# Nanobody variants against a DUF2284 domain-containing protein

The target is a DUF2284 domain-containing protein from Bacillota, and the sequence used here may be a single domain of it.

Target sequence: MTRANIEKKITEYPIFEYAFFDPAEINFYEAVRTICKLECPQYGNSWSCPPAVGTLEECKERCLGYDHAFIFSTISEVSDILNMDEMLATHCEHIEIVEAIKADVFGQHEDKLILTAESCAICEECGYPDEACKHRDKMYPCVESHAISVTDICEKHQLSFLNGYNVITWFGMIFFNNHQGAHAV

Starting nanobody (VHH) sequence: EVQLLESGGGEVQPGGSLRLSCAASGFTISGRLMSWYRQAPGKQREWVSTINTKGRTGYAESVKGRFTISRDNAKNTLYLQMSSLRAEDTAVYYCATFPTIGGRVIFLEPEYWGQGTLVTVKP

The two are predicted to dock like this:
């Protein structure tokens, strides 16, 4: 499937902005992983977060194993950006859009990597590390777990990160290849 | 108005020690995640260390075990204790802070930077 065909399909979804780029453009930052460790309550408690997702170098190698990257944003108005219930509701709406794009646009890409905003919230308590993830098809690591700075990518590709007072912007990234799965040994 | 002012840089022999200070004015550091960065001649600025509002710390692998970040909220000052210094540590050192909303860091890019203090480790 060509980029032009993918672009035609994604215009049917309620995304705000998007860009395609070469994964080799991504800078991977120790600082991003450290802030995740210091600030995220899910660190060490979720299959979607470090350390479960791997070291910085393992995450970098995973991302660089793909031919293409696709980043997109969704926006939602809220009454109060500090209201956690509204924030969570907009995140759920964003994940529904991620799921739709995954199935309808990238459904034929068996080898793909999907990174989203925020840690996985499917289970009330994640089974990491004692139990394998029961929802691997819907568990998406956050972009920052892979040492990627969303703001760095936004600057490089002229995407809006902040979109006004009481507007929440969520991001998703999909890594994919043009050719059918690798047959290399 | 908002200022971060680093001090304590200088020349030192390999294996030596220095203590850097970063005095903040125009805001209080107590509610802020604070970091040290450095930039060697001809290189990009690189992250060194971060301390959060609860005093938890993180370090780049290149400095782990040799550098210690700390904060004194009463003096509105951030510190970096450097020991076992190497030639590779020669750089201008900057303190920095990140924007927050409701206590959460919202950008992974610092909002404010100091002017820097030069550390030279003699070959």

One side of the binding site is a helix running from target Glu30 to Glu39, which presents the hydrophobic side chains of Val32, Ile35 and Leu38. The rest includes target Glu144, Thr151 and Asp152 in helices, and Ile81, Leu82, Glu118, Ser149, Phe161 and Leu162 in loops. The starting nanobody meets the Glu30–Glu39 helix with its framework and all three CDRs, while CDR3 also reaches across the rest of the site.

All structures here are generated by a model, and the effects on binding are predictions drawn from those structures, with nothing measured. Each trial makes one or more substitutions in the incumbent, the best nanobody so far, and is compared with it. Numbering is sequential along each chain and follows no antibody scheme.

## CDR1 and the CDR3 residues near target Ile81 and Leu82

Trial 1 makes Leu33→Asn/Ile101→Leu, and the predicted effect is strongly negative. In the starting design, binder Leu33 in CDR1 rests against target Ile35 and Glu39, and binder Ile101 in CDR3 lies against target Ile81. The model cannot place the variant reliably, so there are no new contacts to compare. Putting a polar amide beside target Ile35 seems a harsher change than exchanging isoleucine for leucine, but the trial does not separate the two.

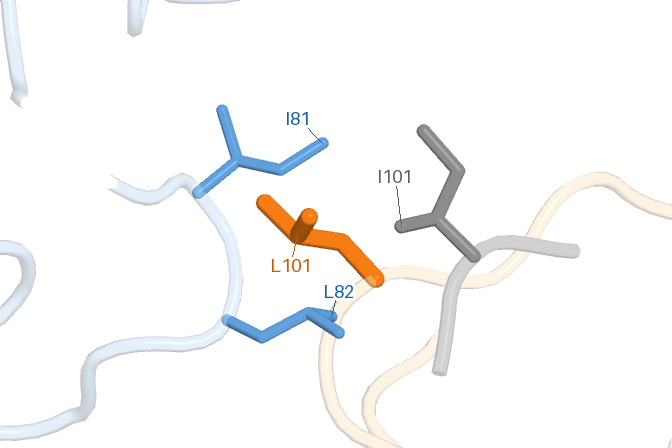
Binder Ile101→Leu beside target Ile81 and Leu82, with the old side chain in gray, the new one in orange and the target's residues in blue. Dashes in these pictures mark polar contacts in a single prediction; only those that persist from model to model count as bonds in the text.

In trial 2, Gly102→Glu leaves the nanobody about as likely to bind, by the model. Binder Gly102 only grazes target Leu82, and the glutamate does the same. The added side chain and charge appear to find no partner, and the starting design remains the incumbent.

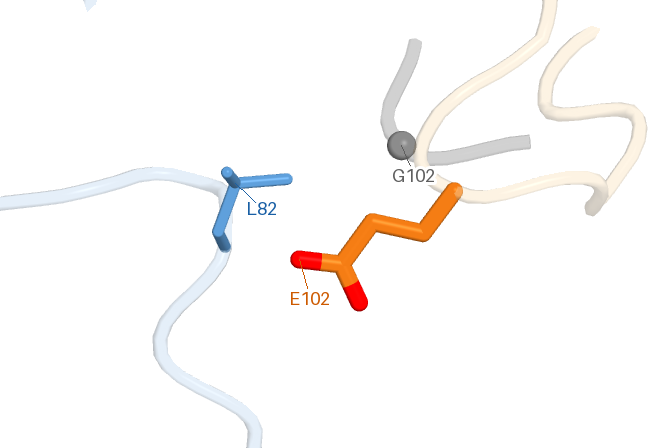
Binder Gly102→Glu beside target Leu82.

Trial 3 tests Thr100→Arg/Ile101→Tyr, with an essentially neutral predicted effect. Binder Thr100 has no consistent contact with the target, whereas the arginine forms a salt bridge with target Glu39. Binder Tyr101 lies against target Ile81, as the isoleucine does. The salt bridge may only repay the cost of taking its charges out of water, or the two substitutions may offset each other. Neither is kept.

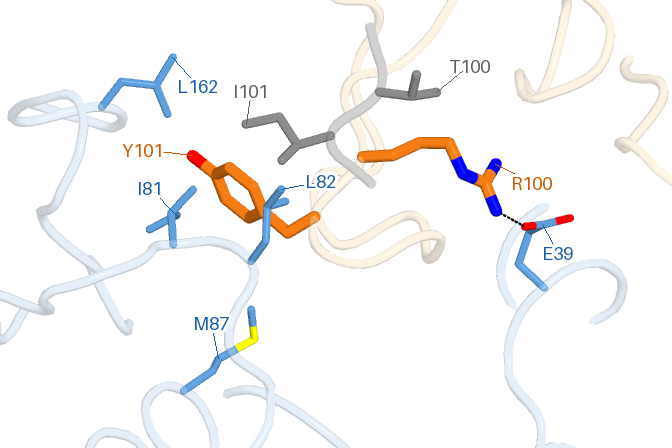
Binder Thr100→Arg/Ile101→Tyr with target Glu39, Ile81, Leu82, Met87 and Leu162.

## CDR2 and CDR3 along the target's Glu30–Glu39 helix

With Leu108→Tyr in trial 4, the nanobody is more likely to bind, by the model. Binder Leu108 sits against target Val32 and Ile35. The tyrosine keeps both contacts and extends to target Glu144, while neighbouring binder Glu109 gains a hydrogen bond to target Ser149. A long aromatic side chain with a polar tip plausibly suits a spot that is hydrophobic on one side and acidic on the other. This variant becomes the incumbent.

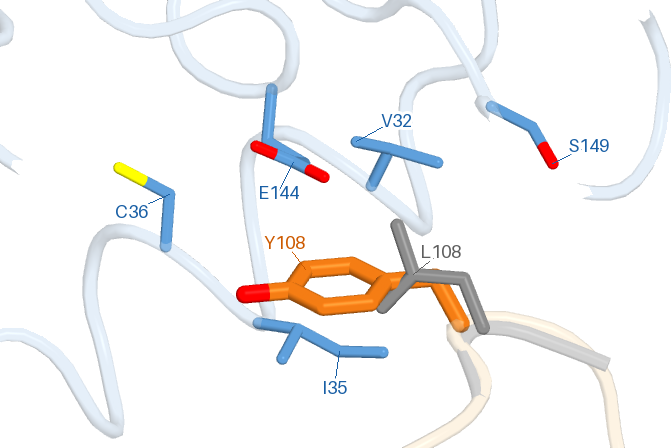
Binder Leu108→Tyr among target Val32, Ile35, Cys36, Glu144 and Ser149.

Trial 5 introduces Asn52→Ile/Glu109→Tyr, which the model finds far less likely to bind. In the incumbent, binder Asn52 in CDR2 hydrogen-bonds to target Glu39 and to the backbone of target Leu38. Binder Glu109 hydrogen-bonds to target Ser149, although it lies near the like charges of target Asp152 and Glu155. The variant yields no dependable binding geometry. An isoleucine side chain cannot make the asparagine's hydrogen bonds, and tyrosine may be too bulky at position 109, so either could outweigh any relief of charge repulsion.

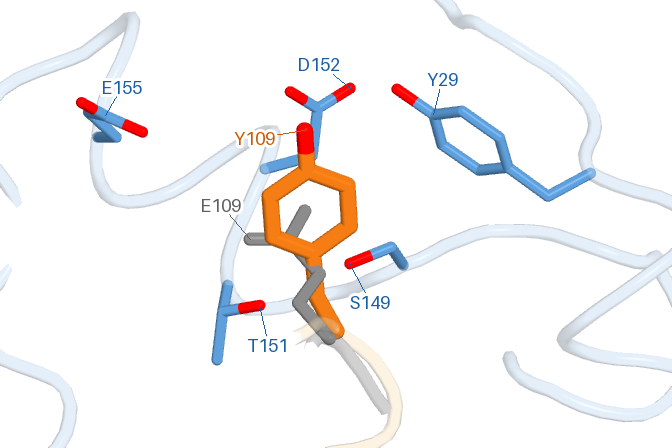
Binder Glu109→Tyr with target Tyr29, Ser149, Thr151, Asp152 and Glu155.

For Thr50→Tyr/Phe98→Tyr, in trial 6, the predicted effect is negative. Binder Tyr50 retains the threonine's contact with target Leu38 and also touches and hydrogen-bonds to target Glu39. Binder Tyr98 meets target Ile35, as the phenylalanine does. However, the whole nanobody shifts. Its Gln44, Trp47 and Ile101 pick up contacts with target Tyr29, Ile35 and Met87, respectively, but its Trp47 and Glu61 let go of target Glu30, and its Asn52 loses the hydrogen bond to the backbone of target Leu38. The added bulk seems to move the binder out of a better arrangement, and the incumbent stands.

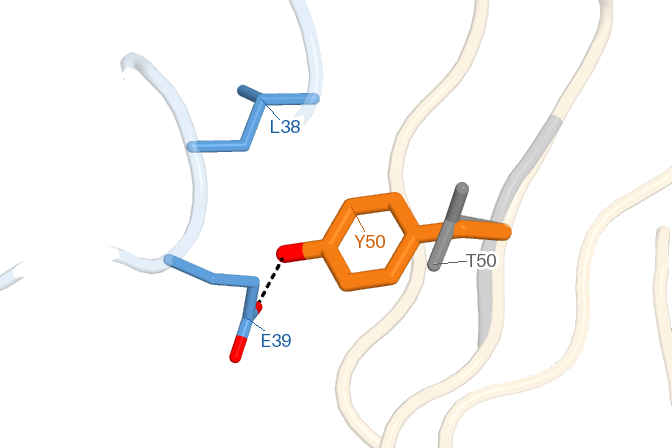
Binder Thr50→Tyr beside target Leu38 and Glu39, with the old binder laid onto the new pose.

## CDR3 between target Val32 and Phe161

Trial 7 makes Tyr108→Ile, and by the model the result is less likely to bind. The isoleucine touches target Val32, Ile35 and Glu144, just as the tyrosine does, so the contacts alone do not explain the difference. A broad, flat ring may fill this space better than a short, branched chain.

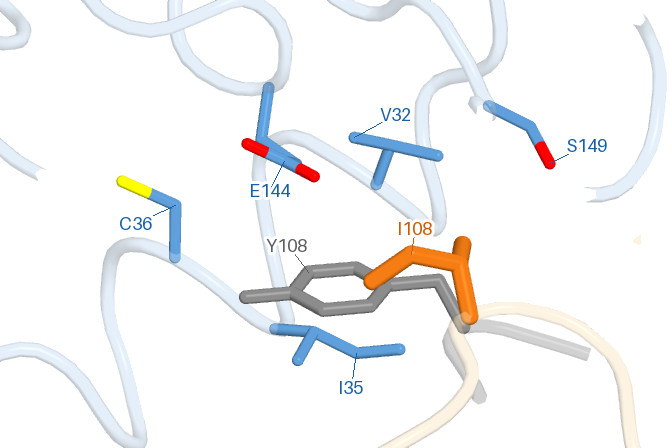
Binder Tyr108→Ile among target Val32, Ile35, Cys36, Glu144 and Ser149.

Ile106→Tyr/Tyr108→Leu, in trial 8, has a negative predicted effect. At binder position 106, tyrosine turns a glancing contact with target Phe161 into a firmer one. At position 108, leucine touches target Val32 and Ser149 but gives up Ile35 and Glu144. Any benefit from the new aromatic contact appears too small to cover that loss, and the incumbent keeps Ile106 and Tyr108.

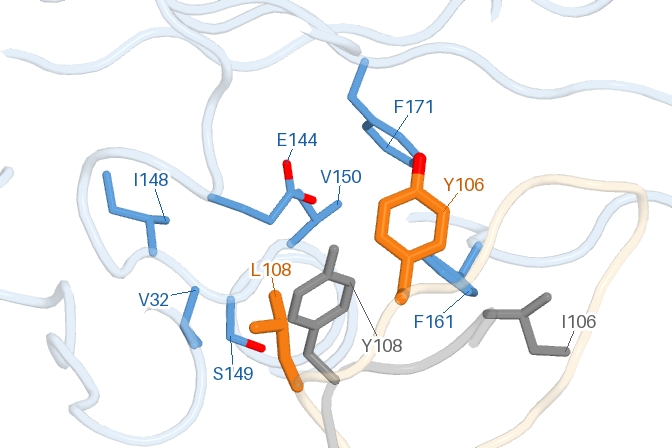
Binder Ile106→Tyr/Tyr108→Leu with target residues including Val32, Glu144, Ser149 and Phe161.

## CDR1 and CDR2 around target Leu38 and Glu39

Trial 9 pairs Leu33→His/Gly102→Phe, leaving the nanobody much less likely to bind, by the model. In the incumbent, binder Leu33 lies against target Glu39, and binder Gly102 just brushes target Leu82. No trustworthy complex emerges for the variant. The polar histidine ring may fit poorly against the helix, or phenylalanine may crowd the CDR3 loop. The earlier tolerance of glutamate at position 102 points toward position 33, without settling the matter.

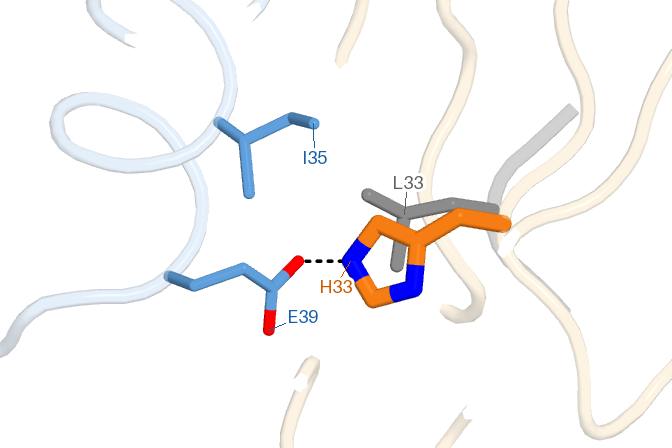
Binder Leu33→His beside target Ile35 and Glu39.

In trial 10, Arg56→Ile has no clear predicted effect. Binder Arg56 in CDR2 leans on target Leu38, and isoleucine preserves that contact. This suggests that a nonpolar surface serves about as well here as the arginine, whose charge seems dispensable. The substitution is not carried forward.

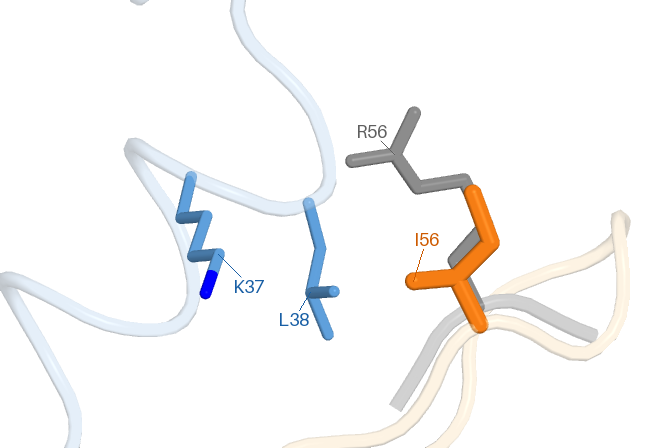
Binder Arg56→Ile beside target Lys37 and Leu38.

Arg56→Tyr, in trial 11, gives a variant that the model finds about as likely to bind as the incumbent. The tyrosine makes only light contact with target Leu38, where the arginine sits more firmly. Since loosening this contact changes little, it probably contributes little, and the incumbent is unchanged.

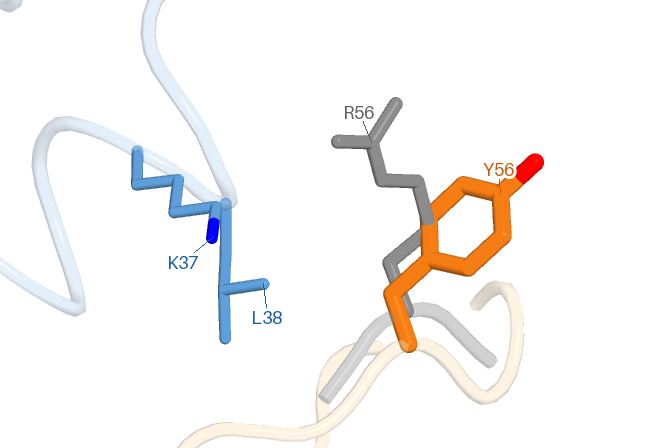
Binder Arg56→Tyr beside target Lys37 and Leu38.

## The target surface from Ile35 to Thr151 and Leu162

Trial 12 tests Leu33→Lys/Tyr108→Asn, and the predicted effect is large and negative. The substitutions replace binder Leu33, against target Glu39, and binder Tyr108, against target Val32, Ile35 and Glu144. Lysine could in principle pair with target Glu39, yet the model finds no convincing way to seat the variant. Losing nonpolar packing at two points along the helix is a likely cause, though the share of each is unknown.

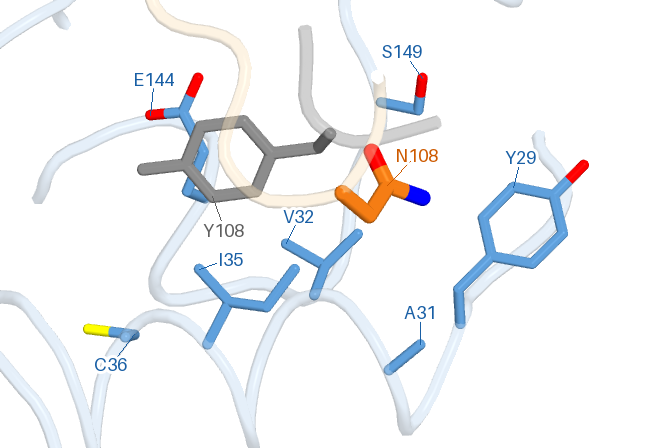
Binder Tyr108→Asn with target residues including Val32, Ile35, Cys36 and Glu144.

With Ile106→Met/Tyr108→Ile in trial 13, binding is less likely, by the model. The methionine loses the faint contact that binder Ile106 has with target Phe161. Binder Ile108 only skims target Thr151, in place of the tyrosine's contacts with target Val32, Ile35 and Glu144. The result agrees with trial 7, where isoleucine at position 108 is unfavorable on its own.

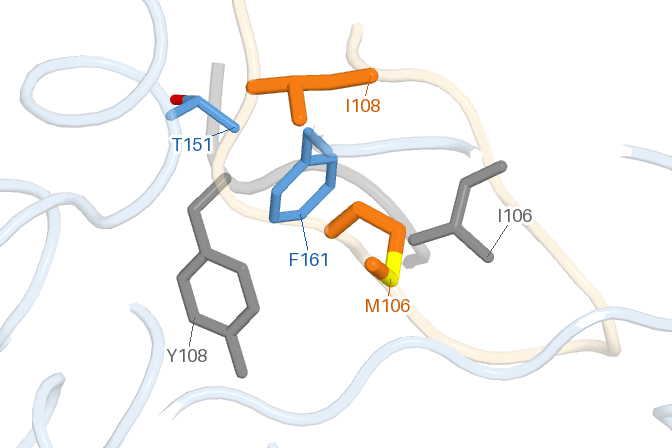
Binder Ile106→Met/Tyr108→Ile near target Thr151 and Phe161, with the old binder laid onto the new pose.

Trial 14 makes Phe98→Asp/Tyr108→Leu, for which the predicted effect is negative. Binder Phe98 rests on target Ile35, whereas the aspartate finds no lasting partner. Binder Leu108 meets target Tyr29 instead of Val32, Ile35 and Glu144. The nanobody repositions, so that its Ile101 takes over from its Phe107 against target Leu162, its Thr50 leaves target Leu38, and its Glu109 loses the hydrogen bond to target Ser149. Removing both rings from target Ile35 plausibly loosens the hold on the helix, and neither substitution is kept.

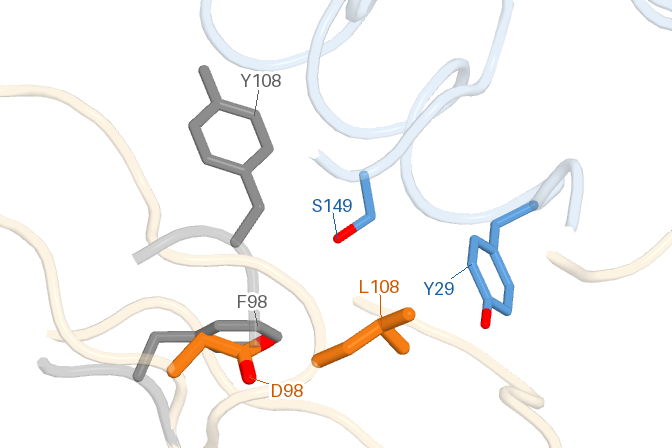
Binder Phe98→Asp/Tyr108→Leu near target Tyr29 and Ser149, with the old binder laid onto the new pose.

In trial 15, Arg56→Asp/Phe107→Asp has a positive predicted effect. Binder Asp56 retains only a trace of the arginine's contact with target Leu38. Binder Phe107 lies against target Thr151, Phe161 and Leu162; the aspartate stays against the first two, gives up Leu162 and adds a hydrogen bond to Thr151. A carboxylate is a good acceptor for a threonine hydroxyl, and the earlier substitutions at position 56 are neutral, so position 107 is a plausible source of the gain. Neither aspartate is tested alone, however, and both pass into the new incumbent.

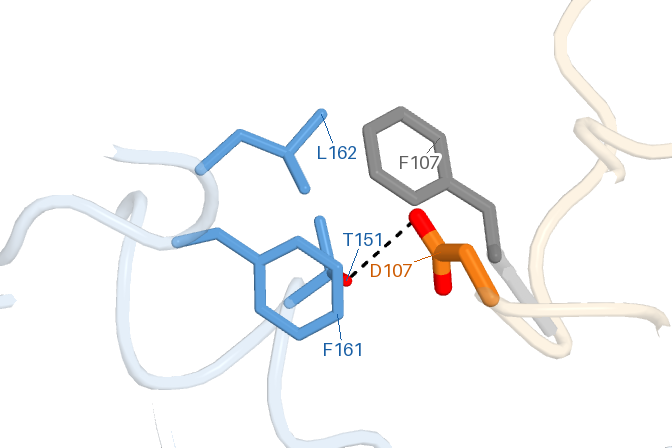
Binder Phe107→Asp beside target Thr151, Phe161 and Leu162.

Trial 16 applies Tyr108→Leu to this incumbent, making it less likely to bind, by the model. Here binder Tyr108 touches target Val32, Ile35, Cys36 and Glu144, and leucine keeps all but Cys36. This mirrors trial 4 in a different background and supports the inference that the larger side chain fills the site more completely. Tyr108 stays.

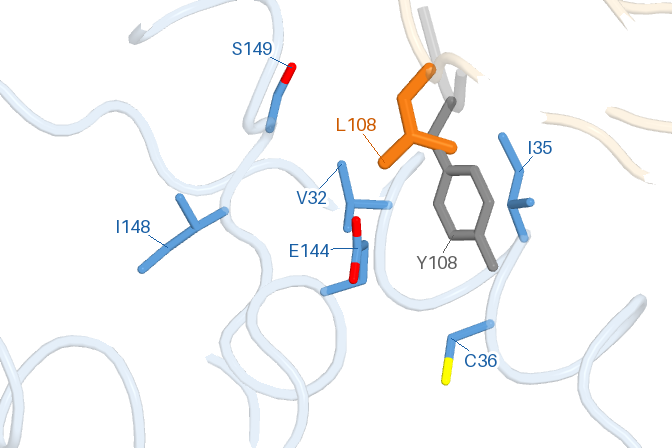
Binder Tyr108→Leu among target Val32, Ile35, Cys36, Glu144, Ile148 and Ser149.

Thr53→Ser/Pro99→Leu, in trial 17, makes the nanobody more likely to bind, by the model. Binder position 53 has no regular contact with the target as either threonine or serine. Binder Pro99 has none either, and the leucine only just reaches target Leu162. These contacts hardly explain the gain. Replacing proline may let the CDR3 backbone settle differently, but neither substitution is isolated, and both are kept.

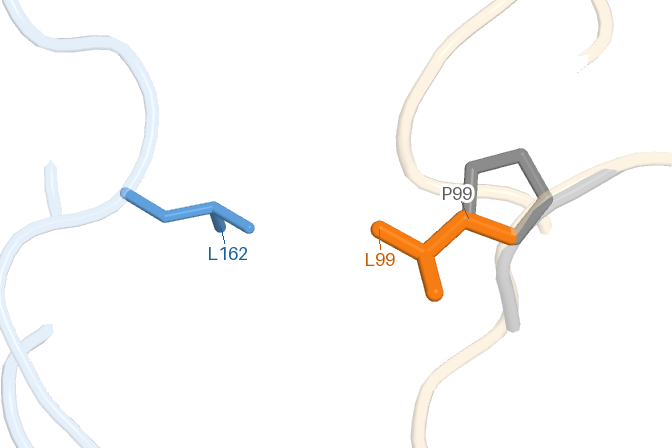
Binder Pro99→Leu near target Leu162.

## The whole interface

The best design overall is the variant from trial 17, which carries Thr53→Ser/Arg56→Asp/Pro99→Leu/Phe107→Asp/Leu108→Tyr. By the model, it is far more likely to bind than the starting design, and its interface is predicted with confidence.

Final nanobody sequence: EVQLLESGGGEVQPGGSLRLSCAASGFTISGRLMSWYRQAPGKQREWVSTINSKGDTGYAESVKGRFTISRDNAKNTLYLQMSSLRAEDTAVYYCATFLTIGGRVIDYEPEYWGQGTLVTVKP

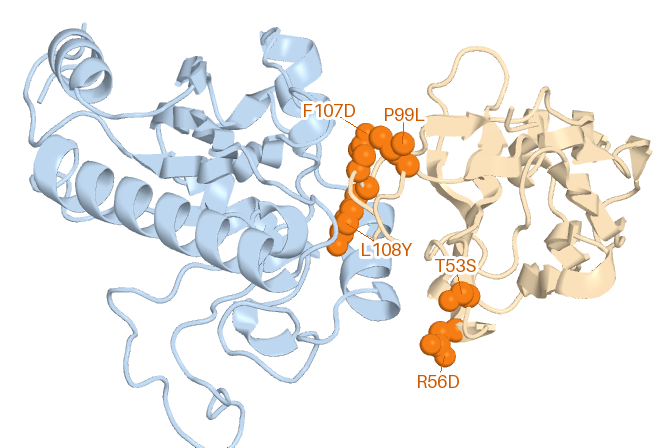
The whole final complex, with the target in pale blue, the binder in pale orange and the side chains that differ from the start as orange spheres.

The predictions favor a binder that covers the hydrophobic face of the target's Glu30–Glu39 helix. The clearest preference is for tyrosine at binder position 108, spanning target Val32, Ile35 and Glu144, where it outperforms both leucine and isoleucine in single substitutions. Binder Leu33 and Phe98 add nonpolar cover over target Ile35. The compact binder residues Thr50 and Asn52 sit at target Leu38, with the asparagine hydrogen-bonding to its backbone. Framework Trp47 and Glu61 hold the target Glu30 end of the helix, although neither is varied.

Away from that helix, the favored design mixes polar and nonpolar contacts. Binder Asp107 and Glu109 hydrogen-bond to target Thr151 and Ser149, binder Arg104 forms a salt bridge with target Glu118, and binder Ile101 meets target Ile81. The predictions support binder Asp56 with Asp107, and Ser53 with Leu99, only as pairs.

The predictions disfavor smaller side chains at binder position 108 and the tyrosine pair at positions 50 and 98. Every variant that puts a polar or charged residue at position 33, or replaces Asn52, fares far worse in the model, though each also carries a second substitution. An added salt bridge or aromatic contact does not by itself ensure better predicted binding, especially when existing contacts with the helix are lost.